User: A phenylalanine at the end of a helix, with a tyrosine beside it, marks the site I am interested in. The target is UPF0122 protein HMPREF1983_00499, from Gemella, and the binder is a nanobody.

Target sequence: MEIEKIIQITQLYDFYSELLSEKQKQYLNDYFFYDLSLTEISENYSISKQAVSNNIKRTVAELEQFEEKLNLIKLNNERLFLLNEIKKITDNRDILDYIYQLEKLEN

Starting nanobody: QLQLVESGGGLVQAGGSLRLSCTASGSPLHMGWFRQGPGKEREFVAHITGVNGNTYYADSVKGRFTISRDNAKNTLYLQMNSLKSEDTAVYYCAALQEVGGRFRLVWGKGTRVTVSS

Computed backbone of the complex, before any changes:
Amino acid sequence: MEIEKIIQITQLYDFYSELLSEKQKQYLNDYFFYDLSLTEISENYSISKQAVSNNIKRTVAELEQFEEKLNLIKLNNERLFLLNEIKKITDNRDILDYIYQLEKLEN
Amino acid sequence: QLQLVESGGGLVQAGGSLRLSCTASGSPLHMGWFRQGPGKEREFVAHITGVNGNTYYADSVKGRFTISRDNAKNTLYLQMNSLKSEDTAVYYCAALQEVGGRFRLVWGKGTRVTVSS
């Protein structure tokens, strides 16, 4: 499994996992985060490998569509970049305090 | 919060060896090594999975680098042999943490490796 895919899924999951069903979360977690094979997952839940595979594929597509429509990851990255750039050009304590508060809200 | 502390970096002659360590303050899932050379983007080096211990390597390091972990010590290792000047970089430990049903990729601060001719 490519590390770039694991990184992508980790980000999508962090922002959107509450929009998934418990079954979607279970299979996706087992496959991407716990490194279980489709065979191991299918045996654990007594369903076909194809059913597991189809659920995971659909779940990933849904996560990607959520980001395509909502851009929460993209906007978060852009906001954090700008906040860090402001930190570089100011030593004003009040401004830095507001930046810290903004960073906490977005996490 | 998971903490990652790298060690073992330094100056080494080409053809030499170094062993990097990364100690985690907890028990993460996936762990890996990344590196960033001068003027370059951070790139993947090696990855070990948490449950099955499967290992993966970038093509540029296959056969020269070995990733391993000691779960009893929560420590990740990178054995680097036959070092080349292009291996010069800051090496970062990364780990996947699970907290309350959420998953986050956590990064260490890095350890510098310099390979001299």
């Amino acid at each position: 499994m490519e590390i770039e895919k694991i990184i992508q899924i980790t980000q999508l999951y962090d922002f959107y996992s509450e929009l998934l069903s418990e079954k979607q979360k279970q299979y996706l977690n087992d496959y991407f985060f716990y490194d279980l094979s489709l065979t191991e997952i299918s045996e654990n839940y007594s369903i076909s490998k194809q059913a597991v595979s189809n659920n995971i594929k659909r779940t990933v597509a849904e996560l990607e569509q959520f980001e395509e429509k909502l851009n929460l990851i993209k906007l978060n990255n852009e906001r954090l970049f700008l906040l860090n750039e402001i930190k570089k050009i100011t030593d004003n304590r009040d401004i830095l305090d507001y930046i810290y508060q903004l960073e906490k809200l977005e996490n | 919060q998971l903490q990652l502390v790298e060690s073992g970096g330094g100056l080494v002659q080409a053809g030499g060896s170094l062993r990097l360590s990364c100690t985690a303050s907890g028990s993460p899932l996936h762990m890996g090594w990344f590196r960033q050379g001068p003027g370059k983007e951070r790139e993947f080096v090696a990855h070990i999975t948490g449950v099955n211990g499967n290992t993966y390597y970038a093509d540029s390091v296959k056969g020269r680098f070995t990733i391993s972990r000691d779960n009893a010590k929560n420590t990740l290792y990178l054995q680097m042999n036959s070092l080349k000047s292009e291996d010069t970089a800051v090496y970062y430990c990364a780990a996947l943490q699970e907290v309350g049903g959420r998953f986050r990729l956590v990064w260490g601060k890095g350890t510098r490796v310099t390979v001299s001719s």

How do they meet?

Expert: That residue is target Phe33, surrounded by binder Leu29, His30, Leu96 and Phe103. Nearby, the target offers a hydrophobic helix face carrying Ile3, Ile6 and Ile7, and an acidic edge at Asp35 and Glu40. Numbering is sequential along each chain and follows no antibody scheme. All structures and binding outcomes here come from computation rather than measurement. Each mutant is compared with the baseline, the best design so far.

User: What does His47Phe do in the nanobody?

Expert: Predicted affinity falls sharply. His47 rests against target Ile3, whereas the mutant has no reliable bound arrangement. A larger ring without polar atoms may fit poorly here, even beside a hydrophobic partner.

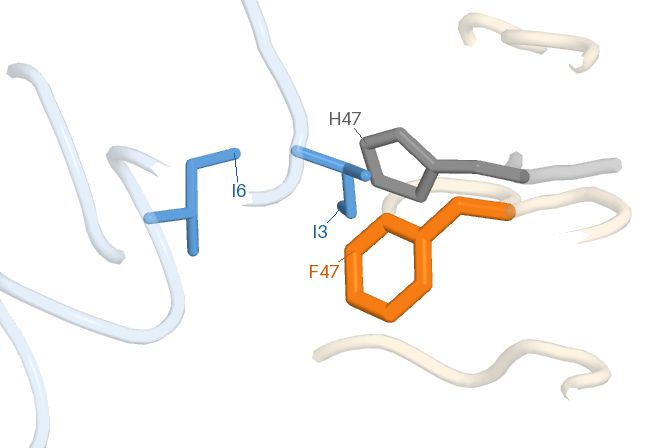
His47Phe near target Ile3 and Ile6, with the old side chain gray, the new one orange and target residues blue. These views use one predicted model apiece and draw its polar contacts as dashes; the text counts only contacts that most of the models share.

User: And Asn52Lys?

Expert: The modelled interaction gets stronger, and this mutant becomes the baseline. Asn52 hydrogen bonds to the backbone of target Asp35; lysine lies against that residue and forms a salt bridge with target Glu40. Binder His47 and Tyr56 gain hydrogen bonds to the backbone of target Met1, while binder His30 loses its packing with target Phe33 and Asp35. A positive charge plausibly suits this acidic edge, though the other shifts may contribute.

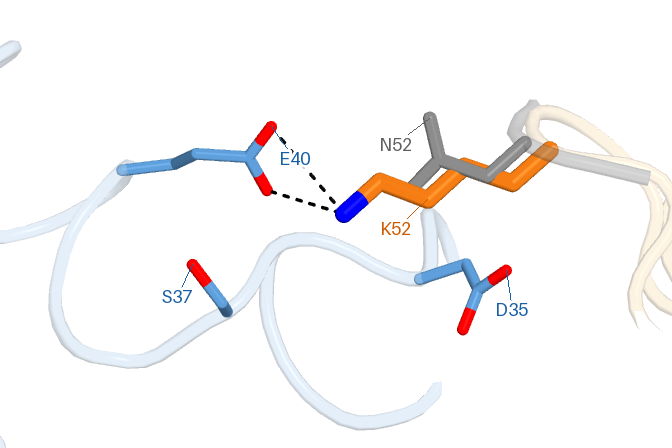
Asn52Lys with target Asp35, Ser37 and Glu40.

User: What about Pro28Ala?

Expert: Predicted affinity is about the same. Neither side chain keeps steady contact with the target, which may explain the tolerance. Binder Arg102 loses its hydrogen bond to the backbone of target Asp14 at little apparent cost. The baseline keeps proline.

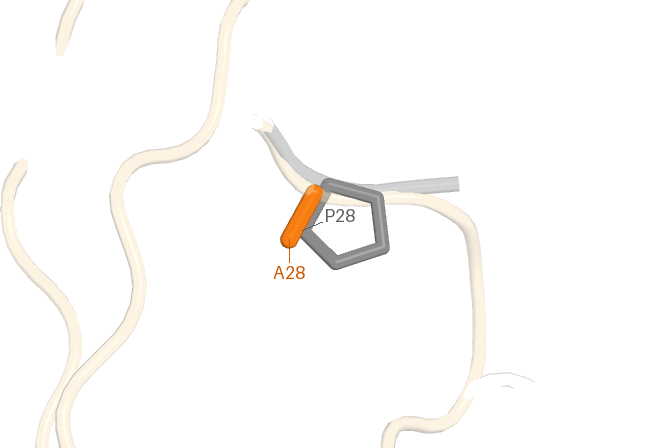
Pro28Ala, with no target residue near enough to draw.

User: How does Glu98Phe fare?

Expert: This mutant is expected to be a much weaker binder. Glu98 only grazes target Tyr34, yet with phenylalanine the nanobody cannot be placed with confidence. So faint a contact does not explain so large a loss.

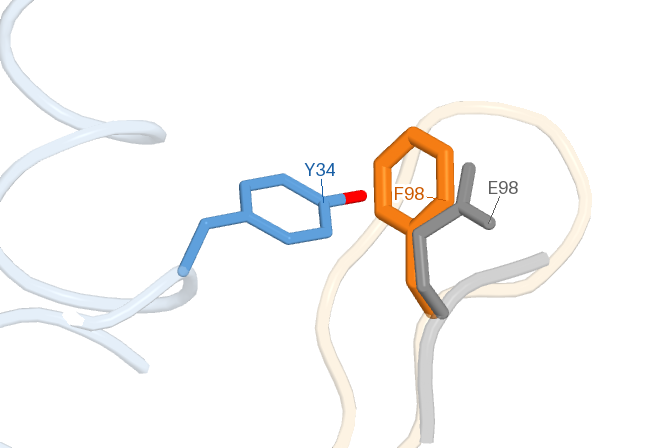
Glu98Phe beside target Tyr34.

User: What happens with Val51Phe?

Expert: Predicted affinity falls. Both side chains lean on target Tyr34, so the ring finds no new partner, and binder Arg102 loses its bond to the backbone of target Asp14. That bond also disappears harmlessly in Pro28Ala, so an awkward fit of the rigid ring seems the likelier cause.

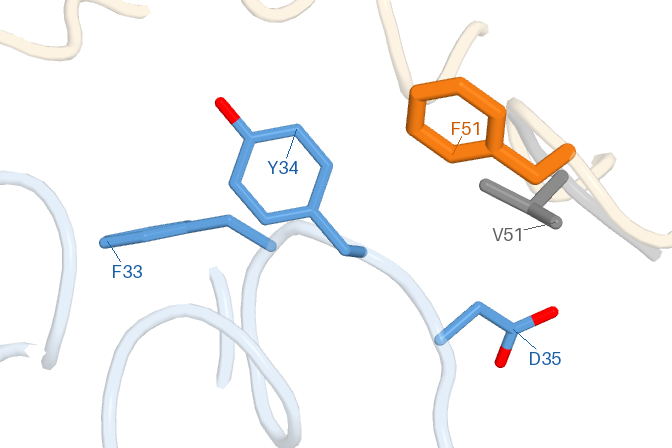
Val51Phe with target Phe33, Tyr34 and Asp35.

User: And His30Asn?

Expert: The modelled interaction gets weaker. His30 sits against target Ile6 and hydrogen bonds to the backbone of target Phe32; asparagine merely brushes those residues and Phe33. Binder Leu29 also slips off target Phe33, and binder His47 loses its bond to target Met1. Asparagine can make hydrogen bonds but is probably too short to replace the ring.

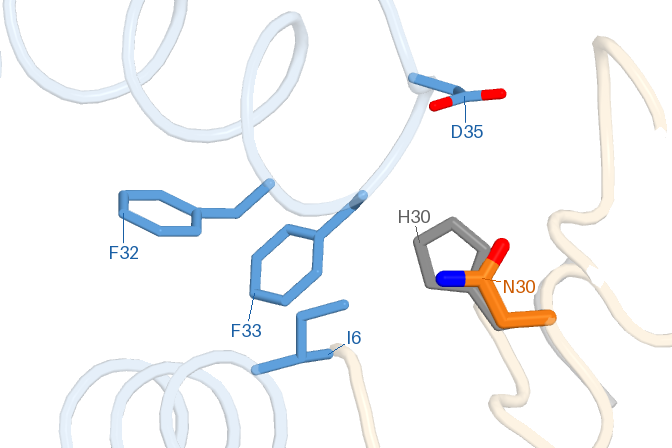
His30Asn among target Ile6, Phe32, Phe33 and Asp35.

User: What does Leu96Asn do?

Expert: Predicted affinity falls steeply. Leu96 nestles against target Thr10 and Phe33, and the mutant yields no dependable complex. The two side chains are similar in size, which suggests that the trouble is a polar amide in a place suited to hydrocarbon.

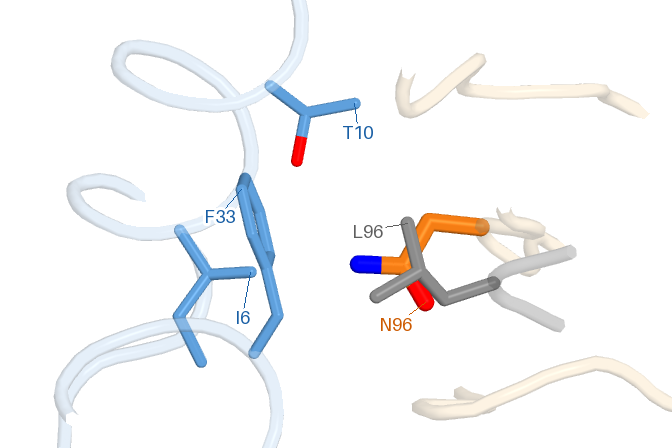
Leu96Asn with target Ile6, Thr10 and Phe33.

User: How about Leu29Val?

Expert: The modelled interaction gets far weaker. Leu29 spans the rings of target Phe33 and Tyr34, while valine leaves the binding arrangement uncertain. Valine is also hydrophobic, but it is shorter and branches closer to the backbone, so it may not reach them.

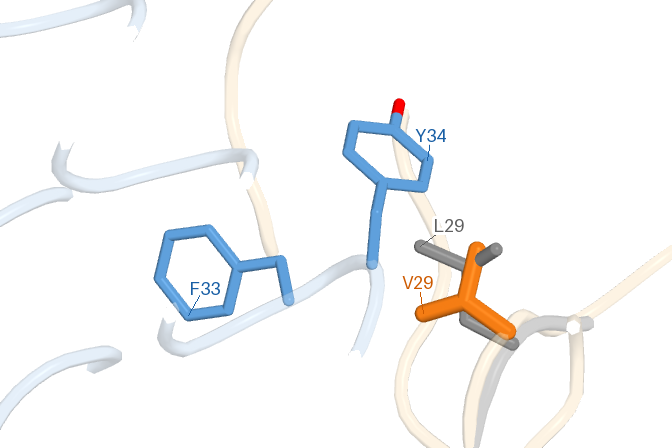
Leu29Val beside target Phe33 and Tyr34.

User: And Leu105His?

Expert: It is expected to be a far weaker binder. Leu105 makes hydrophobic contact with target Ile7, and no convincing complex emerges with histidine. Its polar ring is probably a poor partner for isoleucine, whose side chain offers no hydrogen bonds.

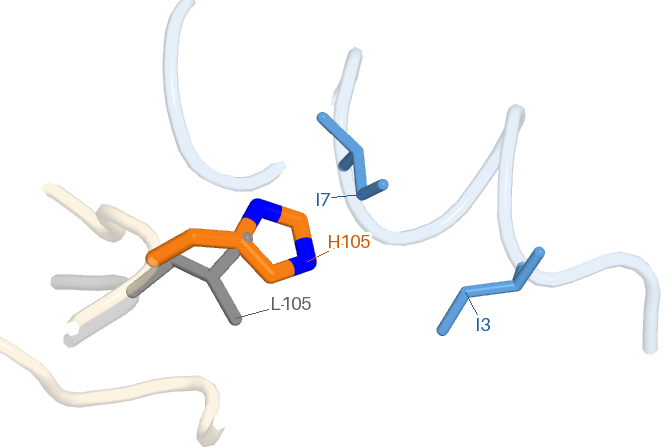
Leu105His, laid onto the baseline's pose, with target Ile3 and Ile7.

User: What comes of Leu29Ala?

Expert: Predicted affinity falls a long way. Leucine's contacts with target Phe33 and Tyr34 give way to a complex too uncertain to interpret. Together with the valine mutant, this suggests that the position needs length as well as hydrophobicity.

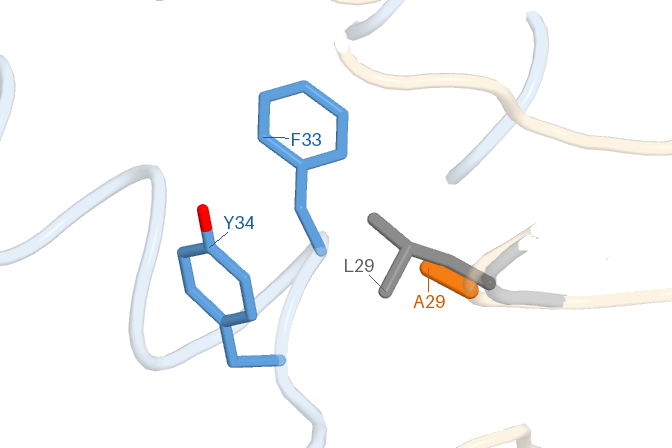
Leu29Ala beside target Phe33 and Tyr34.

User: What about Phe103Leu?

Expert: The modelled interaction gets much weaker. Phe103 lies among target Tyr13, Asn29, Phe33 and Tyr34, but the leucine mutant has no trustworthy placement. This largely aromatic pocket seems to need a broad, flat ring that a branched side chain cannot imitate.

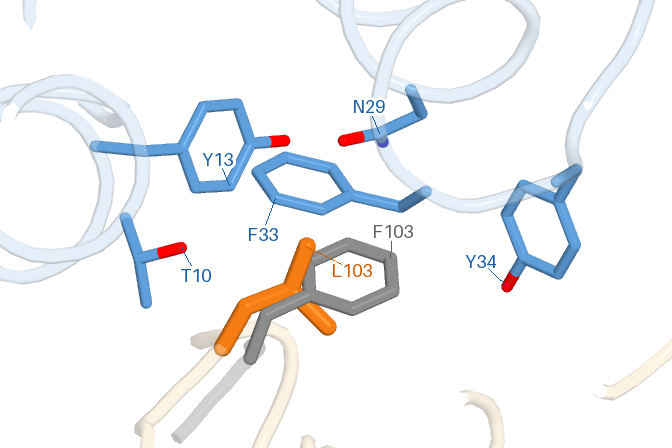
Phe103Leu among target Thr10, Tyr13, Asn29, Phe33 and Tyr34.

User: How does Gly101Glu compare?

Expert: Predicted affinity hardly moves. Glycine skims target Tyr13, and glutamate only skims target Tyr13 and Lys25, without a salt bridge. Binder Glu98 gains a hydrogen bond to target Tyr34, while binder His47 and Arg102 lose theirs to the target backbone. These shifts may offset each other, and the edit is not kept.

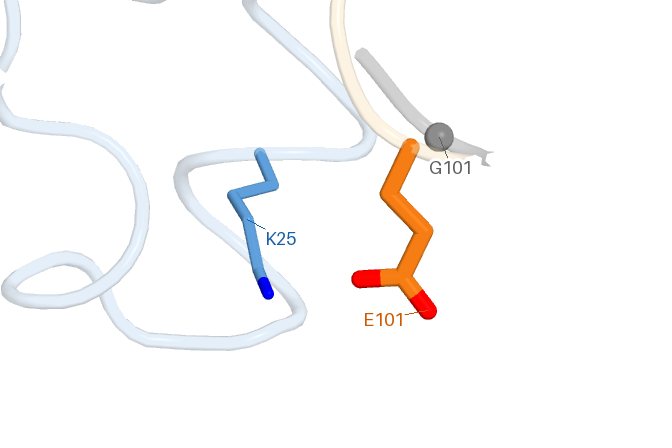
Gly101Glu near target Lys25.

User: And Lys52Tyr?

Expert: This one is expected to be a weaker binder. Tyrosine touches target Glu40 and hydrogen bonds to it, replacing lysine's salt bridge there and its packing against target Asp35. Binder His47 also loses its bond to target Met1. A bulky, neutral ring may suit this edge less well than a flexible chain.

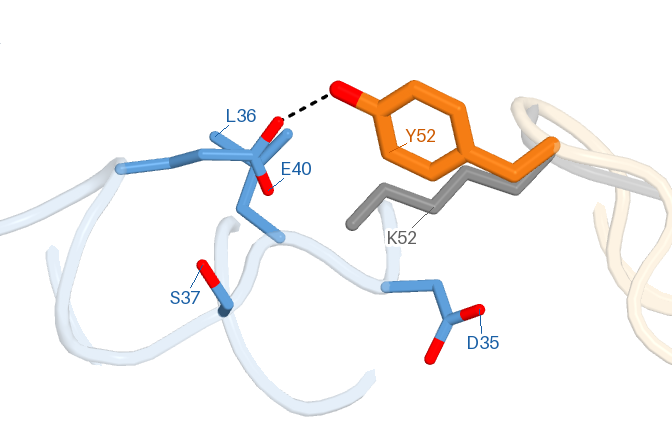
Lys52Tyr with target Asp35, Leu36, Ser37 and Glu40.

User: What does Lys52Gly do?

Expert: The modelled interaction is essentially unchanged, and lysine stays in the baseline. Glycine makes no lasting target contact, and binder His47 loses its bond to target Met1, but binder His30 regains its packing with target Phe33 and Asp35. The salt bridge therefore looks dispensable. Flexibility, which glycine and lysine offer in different ways, may matter as much as charge.

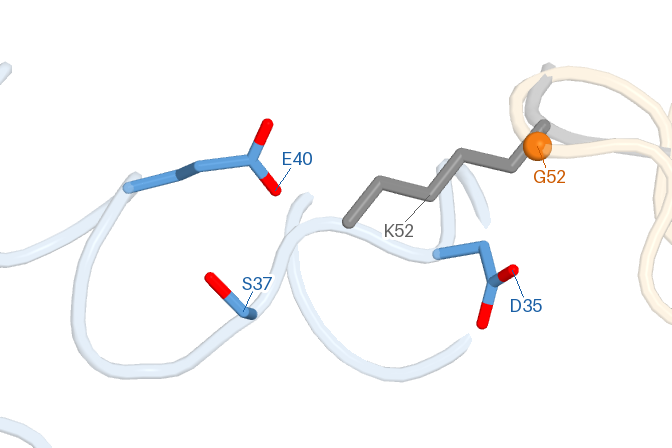
Lys52Gly with target Asp35, Ser37 and Glu40.

User: How about Val99Ser?

Expert: Predicted affinity rises, so Ser99 joins Lys52 in the baseline. Neither valine nor serine holds a contact with the target, though binder Lys52 gains a hydrogen bond to the backbone of target Asp35. The contacts offer no direct explanation; an effect on loop shape is one possibility.

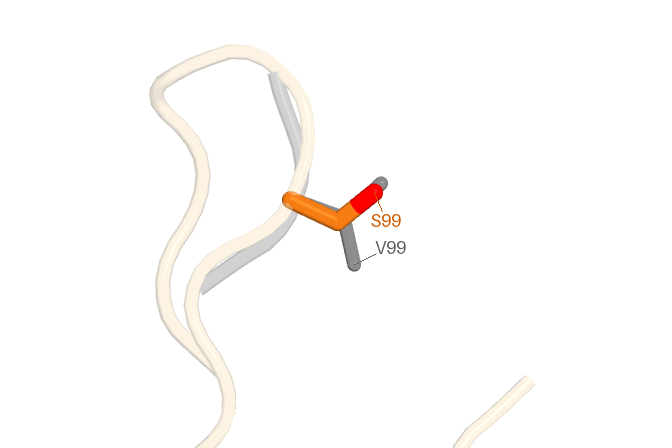
Val99Ser, with no target residue near enough to draw.

User: What happens with Thr49Gly?

Expert: The modelled interaction gets weaker. Thr49 both presses against target Asp35 and hydrogen bonds to it, whereas glycine scarcely reaches it. Binder Lys52 also loses its packing and backbone bond there, although binder Tyr56 gains contact with target Met1. Threonine's hydroxyl probably helps anchor this region to the aspartate.

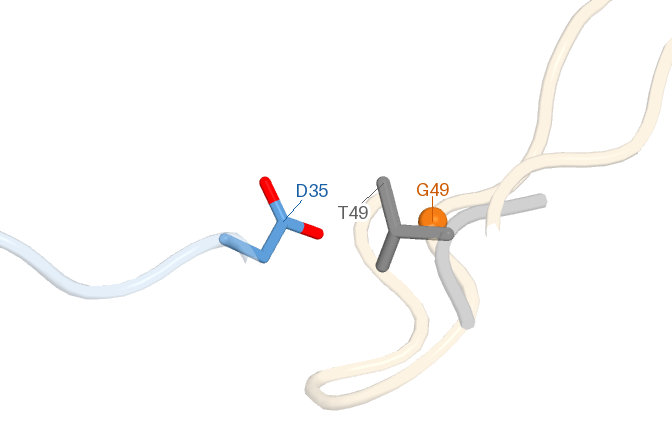
Thr49Gly beside target Asp35.

User: And Val51Arg?

Expert: Predicted affinity stays about level, so valine remains. Arginine trades contact with target Tyr34 for hydrogen bonds to target Asp35, packing against Asp35 and Leu36, and a salt bridge with Glu40. Binder His30 gains contact with target Asp35, while binder Lys52 loses its bond to that residue's backbone. The new contacts may simply compensate for those given up.

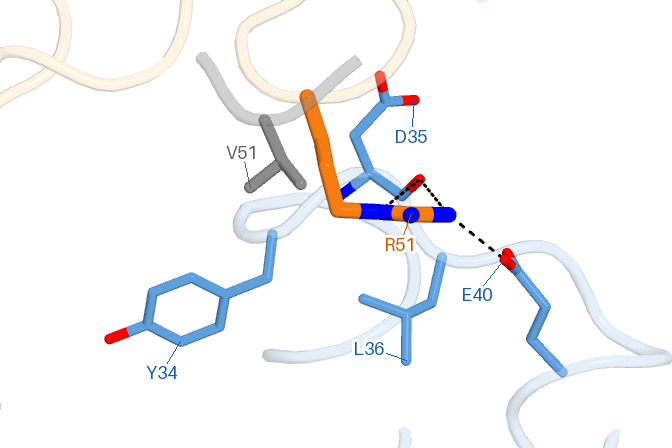
Val51Arg with target Tyr34, Asp35, Leu36 and Glu40.

User: What does His30Asn do on the baseline carrying Ser99?

Expert: Predicted affinity falls sharply this time. Histidine's contact with target Ile6 and its bond to the backbone of target Phe32 are replaced by glancing contacts with Phe32 and Phe33. Binder Leu29 again leaves target Phe33, and binder Tyr56 loses its bond to target Met1. The repeated pattern suggests that His30 also supports its neighbor, though it does not explain why the penalty is larger.

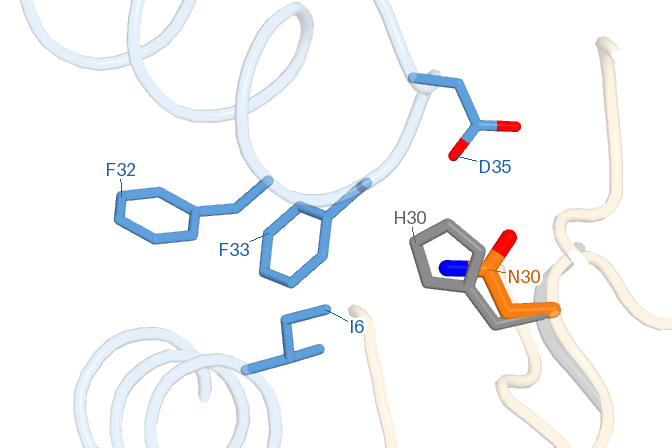
His30Asn among target Ile6, Phe32, Phe33 and Asp35.

User: How does Leu105Phe fare?

Expert: It is expected to be a stronger binder and becomes the baseline. Leucine reaches only target Ile7, while phenylalanine covers Ile3, Ile6, Ile7 and Thr10 along that helix. Binder Trp107 also gains contact with target Ile7, and binder His30 with target Phe33. Given the histidine mutant, the benefit probably comes from a broad nonpolar surface and not merely from having a ring.

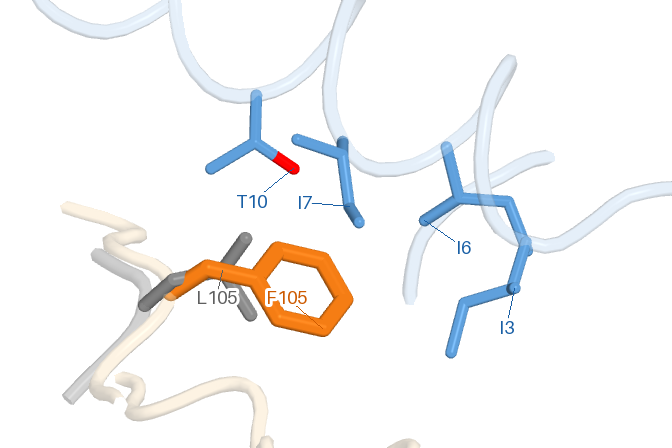
Leu105Phe with target Ile3, Ile6, Ile7 and Thr10.

User: Which design ranks highest overall?

Expert: The one combining Asn52Lys, Val99Ser and Leu105Phe. Its predicted affinity is far above that of the start, and its interface is modelled with confidence.

Its sequence is: QLQLVESGGGLVQAGGSLRLSCTASGSPLHMGWFRQGPGKEREFVAHITGVKGNTYYADSVKGRFTISRDNAKNTLYLQMNSLKSEDTAVYYCAALQESGGRFRFVWGKGTRVTVSS

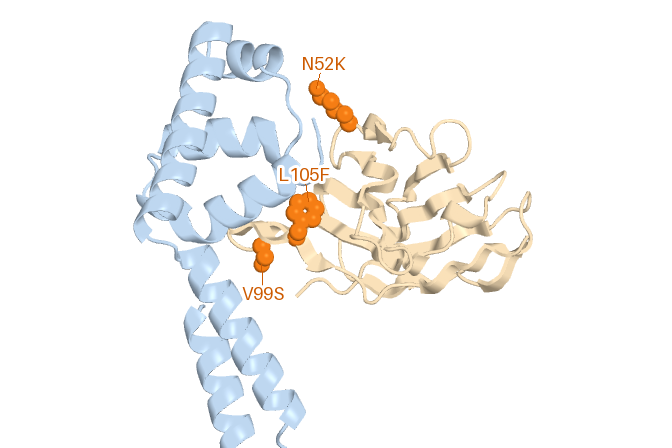
The whole final complex, with the target pale blue, the binder pale orange and the side chains that differ from the start as orange spheres.

User: What does this target want from a binder?

Expert: The predictions favor closely fitted hydrophobic side chains around target Phe33 and Tyr34: leucine's reach at binder position 29, a nonpolar residue at 96 and an aromatic ring at 103. Against the target's isoleucine-rich helix, they favor phenylalanine at binder position 105. The preferred polar anchors are binder His30, bonded to the backbone of target Phe32, and binder Thr49, bonded to target Asp35.

Elsewhere on the binder, lysine or glycine suits position 52, valine or arginine suits 51, and serine is preferred to valine at 99. Positions 28 and 101 tolerate the edits tried. The predictions argue against shrinking binder residues 29, 30, 49 or 103, putting polar groups at 96 or 105, and introducing phenylalanine at 47, 51 or 98 or tyrosine at 52.